# Side-chain swaps in a nanobody against dihydrofolate reductase

Target, dihydrofolate reductase from Bacteroidales: MKVTLIASVSANGKVLLANNPNHQIAPEVMEFLVQKAVESGNIVFGYSTYTMFIDALQDALAGKEIVVLSNNHEARSGHKTVHTPEEAVEYLRGKGMEEIIVGGGVQTYNVFLDKDLVTDIYFNVTPMVIGDGGTIGSKDDLFIKFDKMNYEPIIENVIRLHLSK

Starting nanobody, numbered sequentially along the chain: QVQLVESGGGSAQPGGSLRLSCAVSGSKSIILSVGWFRQAPGKQRELVARIWKLVNYTNYADSVKGRFTISRDNGWNTVYLQSNSLKPEDSAVYYCNVRVIEPDTGTLADYWGQGTQVTVSS

Structure prediction before any mutation:
């Protein structure tokens, strides 16, 4: 099972916060996220990220599996609520998915990493150094080594890194 | 599968205005953005304006900032370019572009209209 984490980060590795206007996510990054979700047939969000983006994305993701990782909230009708990253994997595997797209936010990235479920990471790197973004890697003993790293420039001043096992 | 038809071109005097329209029809894939490009004789096609559907973002070429405004209807069936304070340098064939994701494959695709001529007197 391929599990692909897609994040927008600063040059110092902080997750850009979608609700911070200084952290404007380039439109091409949102295009990539949607492209991967459509291609794979699914996307997994944390609840806060889900509520922030679902109105904008629901038409683009029509007919795709939208999974919300939450202990305290329910997704809209027609979307799946799960409580653990393992439940997301089990559910999407049962739907015949070959790749799972983890769309954020930072807590959702971290629970997938903590469970050692992630096989691929895309970091869309924006040329900023920030102190207020989200931190990837919440446990002090987290250590994951990937076999390959590739990169490509996508637009002015944004580089996409691809880590794969 | 997506068809684009531009209209509203024609002749203008310097300082005049034209409103270009782009009708979007056919089977619509997932629309990511709609834009206007232009090409003058002997020049490369260049971006004029682009409006992004998935985010609240609009991009303009520096040469048209403050003079041109891109807009669309609520259904994304028609996209407009309001072109004010026209200059002879704005003379070109104007093309509408739609960028989409194909819903079955996730493949990015661009669709183009046939173009509409804008001619500003020198």
């Amino acid at each position: 099972m391929k599990v692909t984490l897609i994040a927008s980060v600063s040059a110092n590795g902080k997750v850009l916060l979608a609700n911070n206007p200084n952290h404007q996510i380039a439109p091409e990054v949102m295009e990539f996220l949607v492209q991967k979700a459509v291609e794979s047939g699914n996307i997994v969000f944390g609840y806060s990220t889900y509520t922030m983006f679902i109105d904008a994305l629901q038409d683009a993701l029509a007919g795709k599996e939208i999974v919300v990782l939450s202990n305290n909230h329910e997704a809209r009708s027609g979307h799946k609520t799960v409580h653990t990253p393992e439940e997301a994997v089990e559910y999407l595997r049962g739907k015949g998915m070959e790749e799972i797209i983890v769309g954020g936010g930072v807590q959702t990235y971290n629970v997938f990493l903590d469970k050692d479920l992630v096989t691929d990471i895309y970091f869309n790197v924006t040329p900023m150094v920030i102190g207020d973004g989200g931190t990837i890697g919440s446990k002090d003993d987290l250590f994951i080594k990937f076999d390959k790293m590739n990169y490509e420039p996508i637009i002015e001043n944004v580089i996409r890194l691809h880590l794969s096992k | 599968q997506v068809q684009l038809v531009e209209s509203g071109g024609g002749s203008a005097q310097p300082g005049g205005s034209l409103r270009l329209s782009c009708a979007v029809s056919g089977s619509k894939s997932i629309i990511l953005s709609v834009g206007w490009f232009r090409q003058a004789p002997g020049k490369q096609r260049e971006l004029v304006a682009r409006i992004w559907k998935l985010v609240n973002y609009t991009n303009y070429a520096d040469s048209v900032k403050g003079r041109f405004t891109i807009s669309r209807d609520n259904g994304w069936n028609t996209v407009y370019l309001q072109s004010n304070s026209l200059k002879p340098e704005d003379s070109a064939v104007y093309y509408c572009n739609v960028r989409v994701i194909e819903p079955d494959t996730g493949t990015l695709a661009d669709y183009w209209g046939q173009g509409t001529q804008v001619t500003v007197s020198s």

All structures and effects described here are model predictions, and none has been tested by experiment.

## Glycine 106 to asparagine and leucine 108 to glutamine

Both swaps fall in the nanobody's CDR3 loop, where Gly106 makes a backbone hydrogen bond to the target's Gln35 and Leu108 packs against the same residue. The mutant is predicted to bind far more weakly than the starting design, which remains the running best. No reliable pose emerges, so crowding at 106 and lost packing at 108 are only possible explanations.

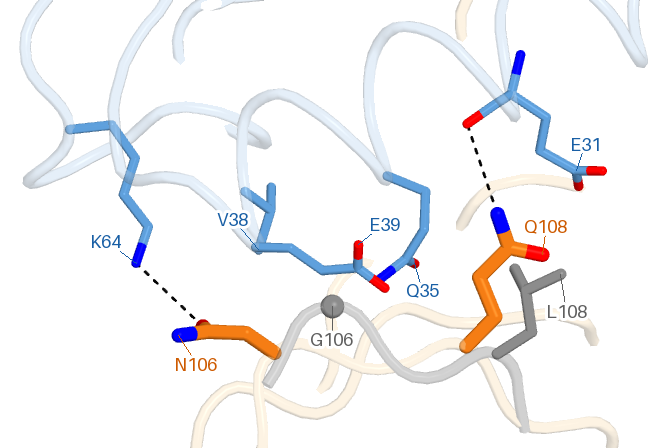
Glycine 106 to asparagine and leucine 108 to glutamine, with old side chains in gray, new ones in orange, and target Glu31, Gln35, Val38, Glu39 and Lys64 in blue. These views use one predicted model apiece and draw its polar contacts as dashes; the description keeps to bonds found in a majority of the models.

## Leucine 54 to valine and glycine 106 to aspartate

Leu54 in CDR2 rests on the target's Val34, while Gly106 bonds to target Gln35. The modelled interface deteriorates sharply, and the nanobody cannot be placed with confidence. Valine may be too short, or aspartate may be repelled by the target's nearby Glu39.

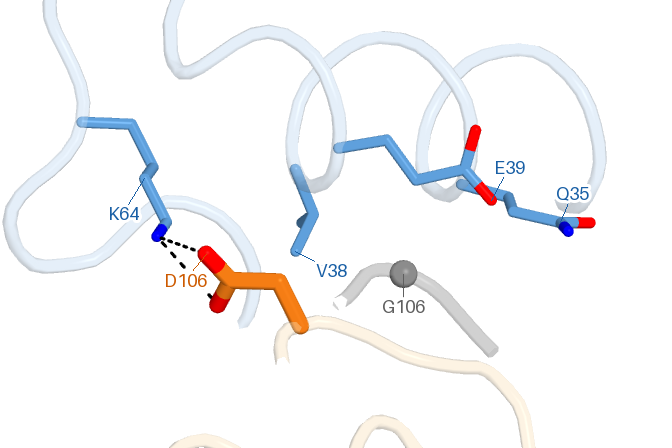
Glycine 106 to aspartate, with target Gln35, Val38, Glu39 and Lys64.

## Valine 55 to lysine and threonine 105 to arginine

Val55 in CDR2 packs against the target's Pro27 and Met30, and Thr105 in CDR3 grazes target Glu39. These swaps are expected to hurt badly. The pose becomes uncertain, perhaps because a long, charged lysine suits that nonpolar patch poorly.

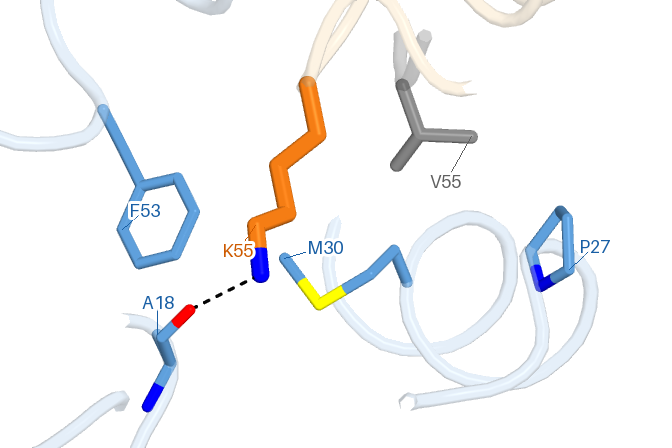
Valine 55 to lysine, with target Ala18, Pro27, Met30 and Phe53.

## Proline 103 to leucine

The backbone of Pro103 in CDR3 hydrogen-bonds to the target's Lys64. This lone swap is predicted to be deleterious. Leu103 finds no lasting contact, and Gly106 also loses its bond to target Gln35, suggesting that leucine shifts how the loop sits.

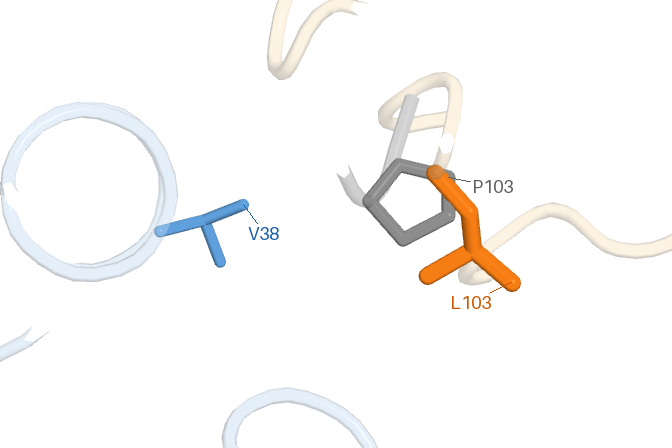
Proline 103 to leucine, with target Val38.

## Tryptophan 52 to isoleucine and threonine 105 to serine

Trp52 in CDR2 lies against the target's Pro27 and Glu31, whereas Thr105 only brushes target Glu39. The mutant is far inferior by the score and has no dependable pose. Aromatic rings stack well on proline, so losing the ring is a plausible cause, though the serine may contribute.

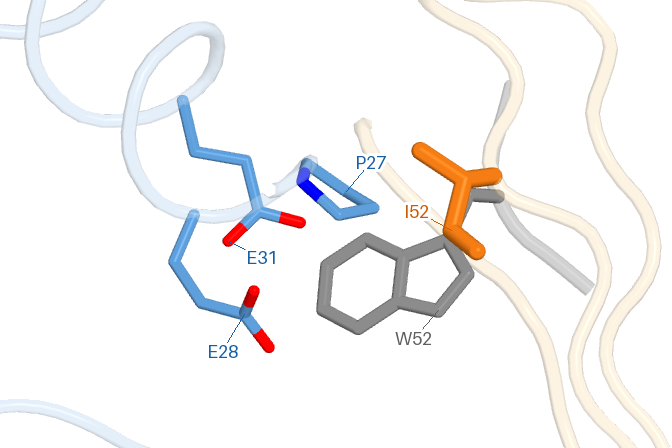
Tryptophan 52 to isoleucine, with target Pro27, Glu28 and Glu31.

## Isoleucine 101 to threonine and glutamate 102 to tyrosine

In CDR3, Ile101 packs against Val34, Gln35 and Val38 on a target helix, and Glu102 skims that same Val38. Much weaker binding is predicted, with no settled pose. Threonine may cover this largely nonpolar surface poorly, or the bulky tyrosine may disturb the loop.

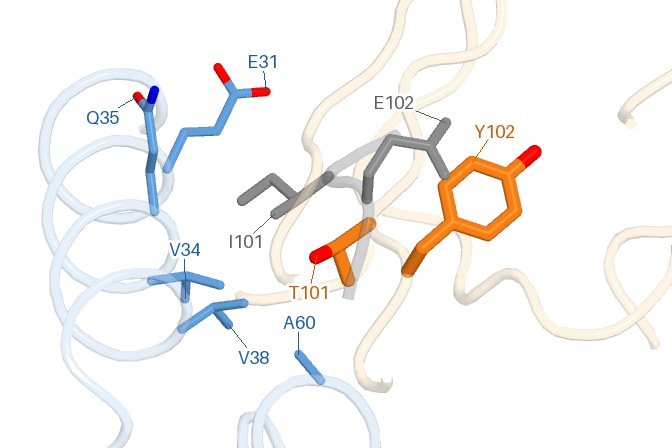
Isoleucine 101 to threonine and glutamate 102 to tyrosine, with target Glu31, Val34, Gln35, Val38 and Ala60.

## Valine 55 to leucine and arginine 99 to asparagine

Val55 sits on the target's Pro27 and Met30, and Arg99 in CDR3 lightly touches target Glu31. The pair is predicted to be strongly deleterious, and no convincing complex forms. Leucine stays hydrophobic but changes the shape, while asparagine removes a positive charge near an acid. Either could matter.

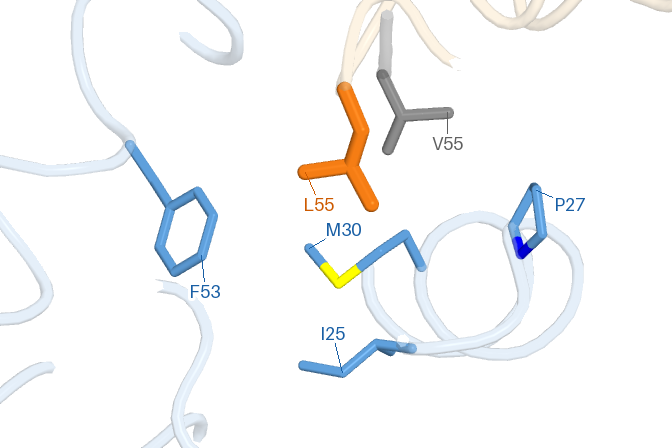
Valine 55 to leucine, with target Ile25, Pro27, Met30 and Phe53.

## Isoleucine 30 to phenylalanine and proline 103 to arginine

Ile30 in CDR1 packs on the target's Ala60, and Pro103 holds target Lys64 through its backbone. The modelled interface improves, and this mutant becomes the running best.

Phe30 spreads across target Asp59 and Ala60, while Arg103 keeps the backbone bond, so that bond does not need proline. Broader packing or a positive charge near Asp59 could account for the gain.

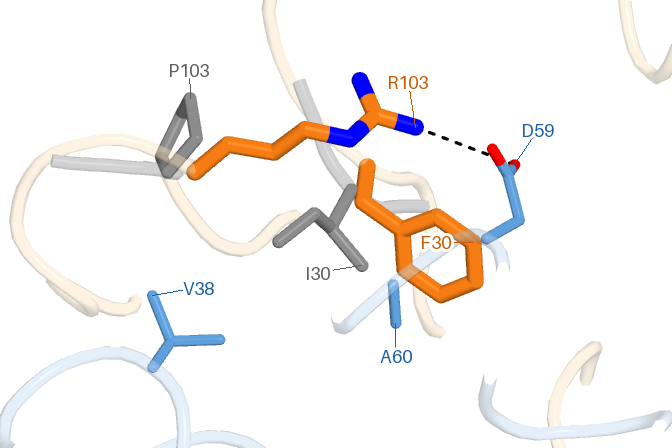
Isoleucine 30 to phenylalanine and proline 103 to arginine, with target Val38, Asp59 and Ala60.

## Glycine 106 to serine

In the new running best, Gly106 only skirts the target's Gln35, Val38 and Glu39. Serine here is expected to hurt. It packs on target Val38 and hydrogen-bonds to target Lys64, but Arg103 loses its own bond to that lysine. Even a small side chain seems to gain contacts at a neighbor's expense.

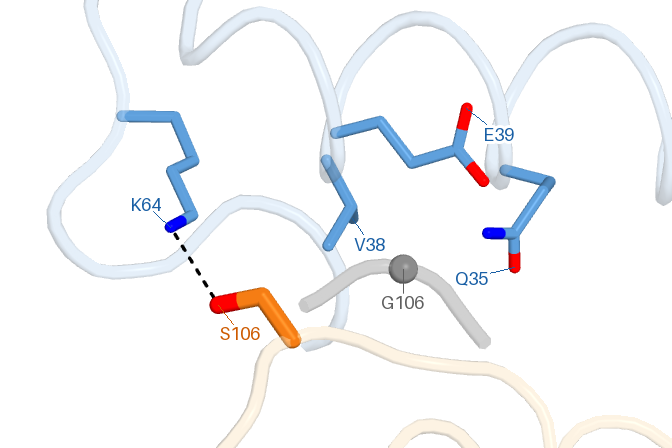
Glycine 106 to serine, with target Gln35, Val38, Glu39 and Lys64.

## Isoleucine 101 to methionine and glycine 106 to arginine

Ile101 covers the target's Val34, Gln35 and Val38, with Gly106 hovering at the edge of that patch. Predicted binding is far weaker than for the running best, and the pose is unresolved. Flexible methionine may fit less snugly, and arginine is large for a position where even serine is unfavorable.

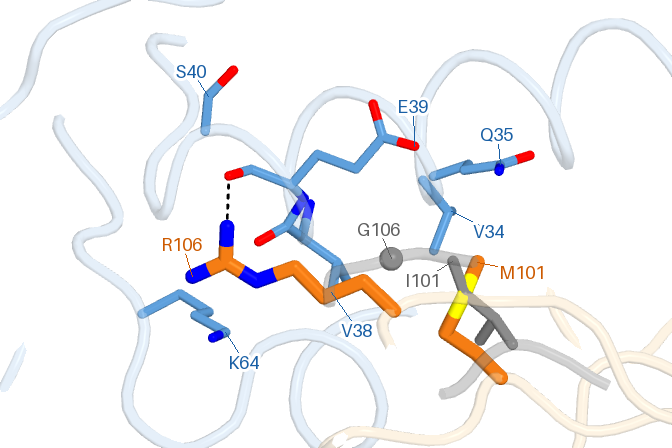
Isoleucine 101 to methionine and glycine 106 to arginine, with target Val34, Gln35, Val38, Glu39, Ser40 and Lys64.

## Tryptophan 52 to tyrosine

Trp52 spans the target's Pro27 and Glu31. The swap is predicted to be beneficial, and Tyr52 joins the running best.

Tyrosine keeps the packing on target Pro27 but leaves Glu31, which the nanobody's Leu54 now contacts. A salt bridge from Arg99 to that glutamate, present in the previous running best, disappears. The smaller ring may let CDR2 settle more comfortably.

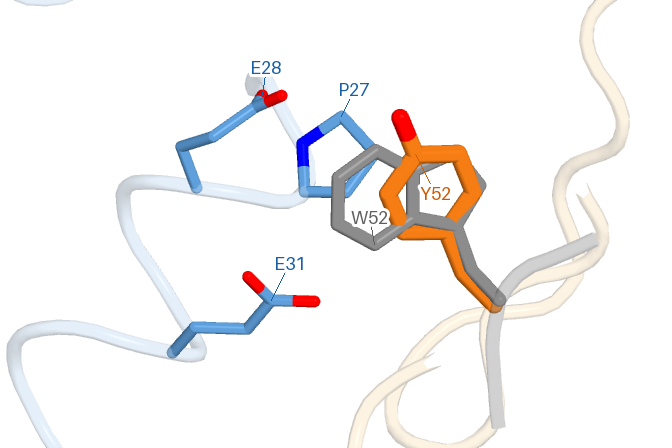
Tryptophan 52 to tyrosine, with target Pro27, Glu28 and Glu31.

## Tyrosine 57 to asparagine and leucine 108 to phenylalanine

Tyr57 in CDR2 leans on the target's Pro27, and Leu108 on target Gln35. By the score, this mutant is inferior to the running best. Asn57 scarcely reaches the proline, yet Phe108 packs on both Glu31 and Gln35 of the target, and Gly106 regains its bond to Gln35. These mixed changes offer no clear explanation.

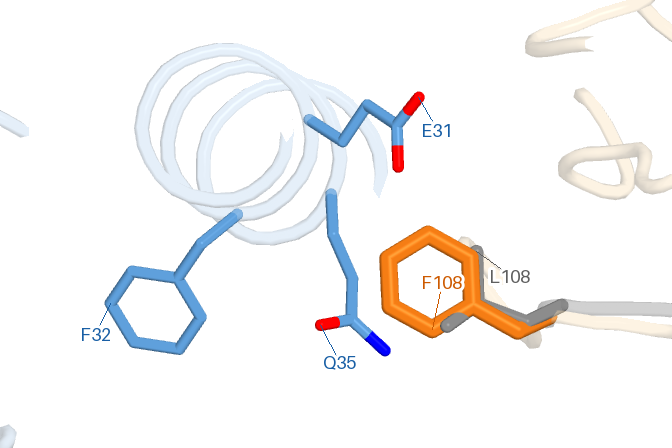
Leucine 108 to phenylalanine, with target Glu31, Phe32 and Gln35.

## Phenylalanine 30 to leucine and arginine 103 to lysine

Phe30 covers the target's Asp59 and Ala60. Arg103 now hydrogen-bonds to the backbone of that Asp59, besides using its own backbone to hold target Lys64. The mutant is predicted to bind more weakly.

Leu30 retains only target Ala60, and Lys103 only the Lys64 bond. Lysine preserves the charge but may lack the reach and bonding geometry of arginine, although the swap at 30 could share the blame.

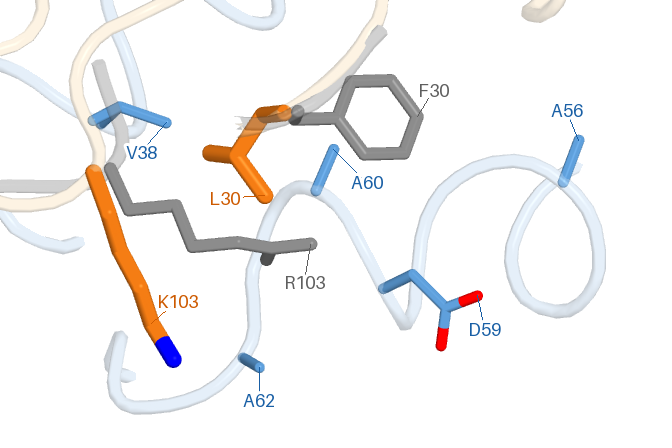
Phenylalanine 30 to leucine and arginine 103 to lysine, with target Val38, Ala56, Asp59, Ala60 and Ala62.

## Phenylalanine 30 to histidine and tyrosine 52 to phenylalanine

Phe30 rests on the target's Asp59 and Ala60, and Tyr52 on target Pro27. The modelled interface deteriorates. His30 makes no persistent contact, while Phe52 stays on the proline.

Elsewhere Leu54 reaches target Leu57, Arg99 recovers its salt bridge to target Glu31, and Gly106 bonds to target Gln35. These gains apparently fail to offset a more polar residue at 30, the missing hydroxyl at 52, or both.

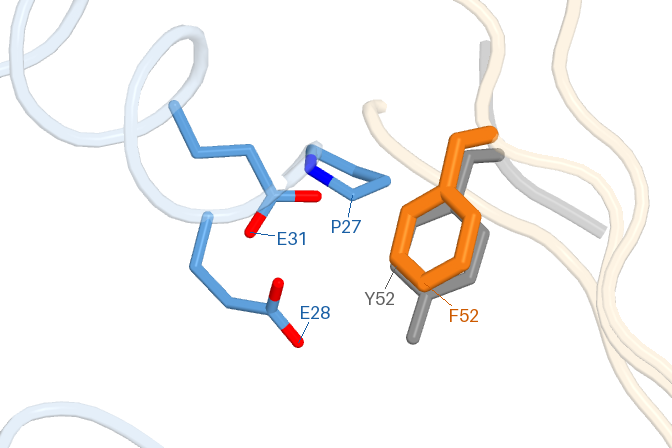
Tyrosine 52 to phenylalanine, with target Pro27, Glu28 and Glu31.

## Tyrosine 57 to glutamate and glutamate 102 to aspartate

Tyr57 packs on the target's Pro27, and Glu102 has only a glancing contact with target Val38. Together the swaps are expected to help, and both enter the running best.

Glu57 and Asp102 hardly touch those same partners, though Arg103 gains packing on target Ala60. The contacts explain little of the improvement, but they suggest that a ring at 57 is dispensable.

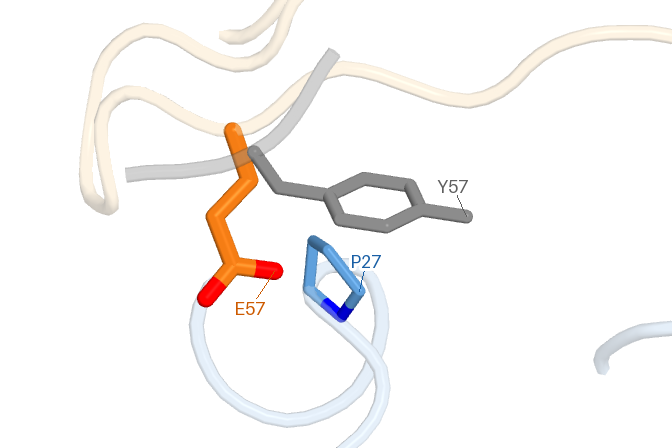
Tyrosine 57 to glutamate, with target Pro27.

## Phenylalanine 30 to isoleucine and leucine 108 to tyrosine

Phe30, whose swap restores the starting residue, lies on the target's Asp59 and Ala60, while Leu108 lies on target Gln35. The mutant is predicted to bind more tightly and takes over as the running best.

Ile30 bridges target Val38 and Ala60, Tyr108 packs on target Gln35, and Gly106 bonds to that glutamine again. Arg103 gives up its packing on Ala60. A better hydrophobic fit at 30 or a broader face against Gln35 could be responsible.

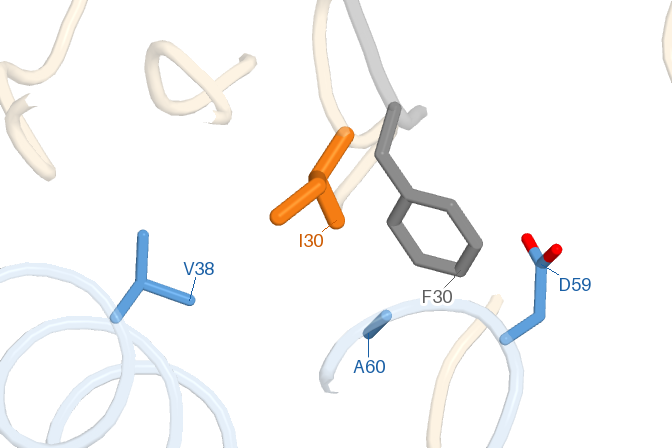
Phenylalanine 30 to isoleucine, with target Val38, Asp59 and Ala60.

## Isoleucine 30 to threonine and tyrosine 108 to leucine

Ile30 contacts the target's Val38 and Ala60, and Tyr108 contacts target Gln35. A large drop in binding is predicted. Thr30 loses its hold on the target, whereas Leu108 still packs on Gln35. Since leucine served in earlier running bests, the smaller, polar threonine is the likelier cause.

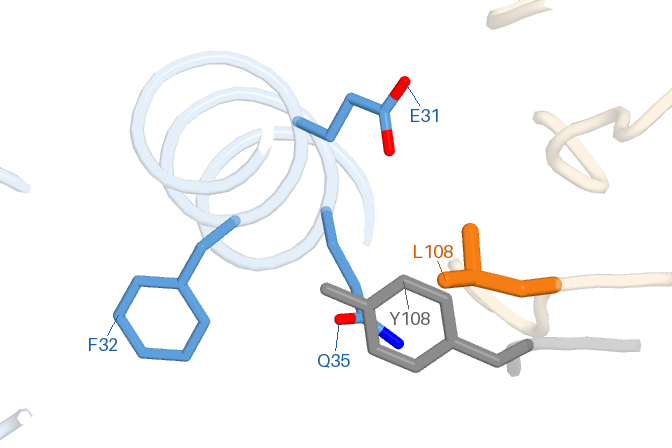
Tyrosine 108 to leucine, with target Glu31, Phe32 and Gln35.

## Isoleucine 101 to arginine and threonine 105 to asparagine

Ile101 sits against the target's Val34, Gln35 and Val38, and Thr105 just reaches target Glu39. The mutant is much inferior by the score and yields no trustworthy pose. Arginine probably puts bulk and charge on a mostly nonpolar patch, though an effect of the asparagine cannot be excluded.

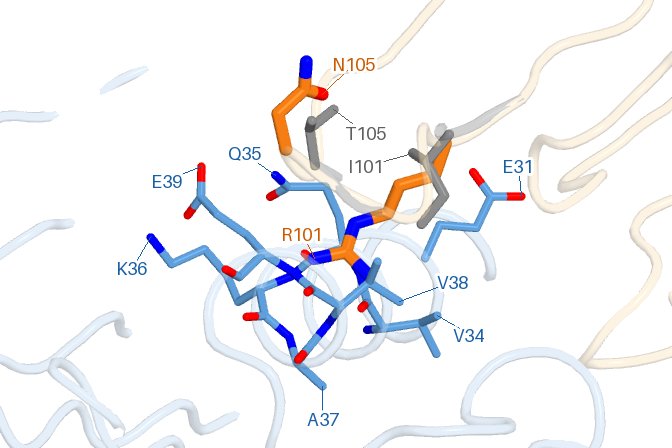
Isoleucine 101 to arginine and threonine 105 to asparagine, overlaid on the earlier design's pose, with target Glu31, Val34, Gln35, Val38 and Glu39.

## The resulting design

The best design overall is the running best that gained Tyr108. It also carries Tyr52, Glu57, Asp102 and Arg103, with position 30 back at isoleucine. Its interface is modelled with confidence, and it is predicted to bind far more tightly than the start.

Final nanobody: QVQLVESGGGSAQPGGSLRLSCAVSGSKSIILSVGWFRQAPGKQRELVARIYKLVNETNYADSVKGRFTISRDNGWNTVYLQSNSLKPEDSAVYYCNVRVIDRDTGTYADYWGQGTQVTVSS

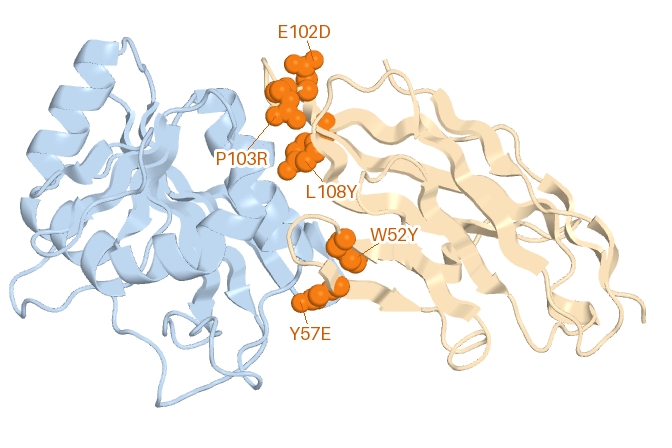
The whole final complex, with the target in pale blue, the nanobody in pale orange and side chains that differ from the start as orange spheres.

## What this target wants from a binder

The predictions favor hydrophobic packing along the target's helical surface from Pro27 to Val38. The nanobody's Ile101 covers Val34, Gln35 and Val38, its Leu54 covers Met30, Glu31 and Val34, and its Val55 covers Pro27 and Met30. Every mutant that alters one of these three fares far worse, though always with a second swap. Leu32, never varied, adds packing on target Glu31. Position 30 appears to need a hydrophobic side chain, such as isoleucine or phenylalanine, against target Ala60.

Around this core, the models favor tyrosine over tryptophan at 52. In the final complex it packs on the target's Pro27 and Glu28 and hydrogen-bonds to Glu28. Arginine suits 103, bonding to the backbone of target Asp59 while its own backbone holds target Lys64. Glycine is preferred at 106, where its backbone bonds to target Gln35, and tyrosine or leucine at 108 packs on the same glutamine. The peripheral positions 57 and 102 accept acidic residues.

The predictions argue against adding a side chain at 106, placing leucine at 103, and putting polar or charged residues at 30, 55 or 101. They also caution against judging a swap by its new contacts alone, since several mutants gain contacts and are still expected to bind more weakly.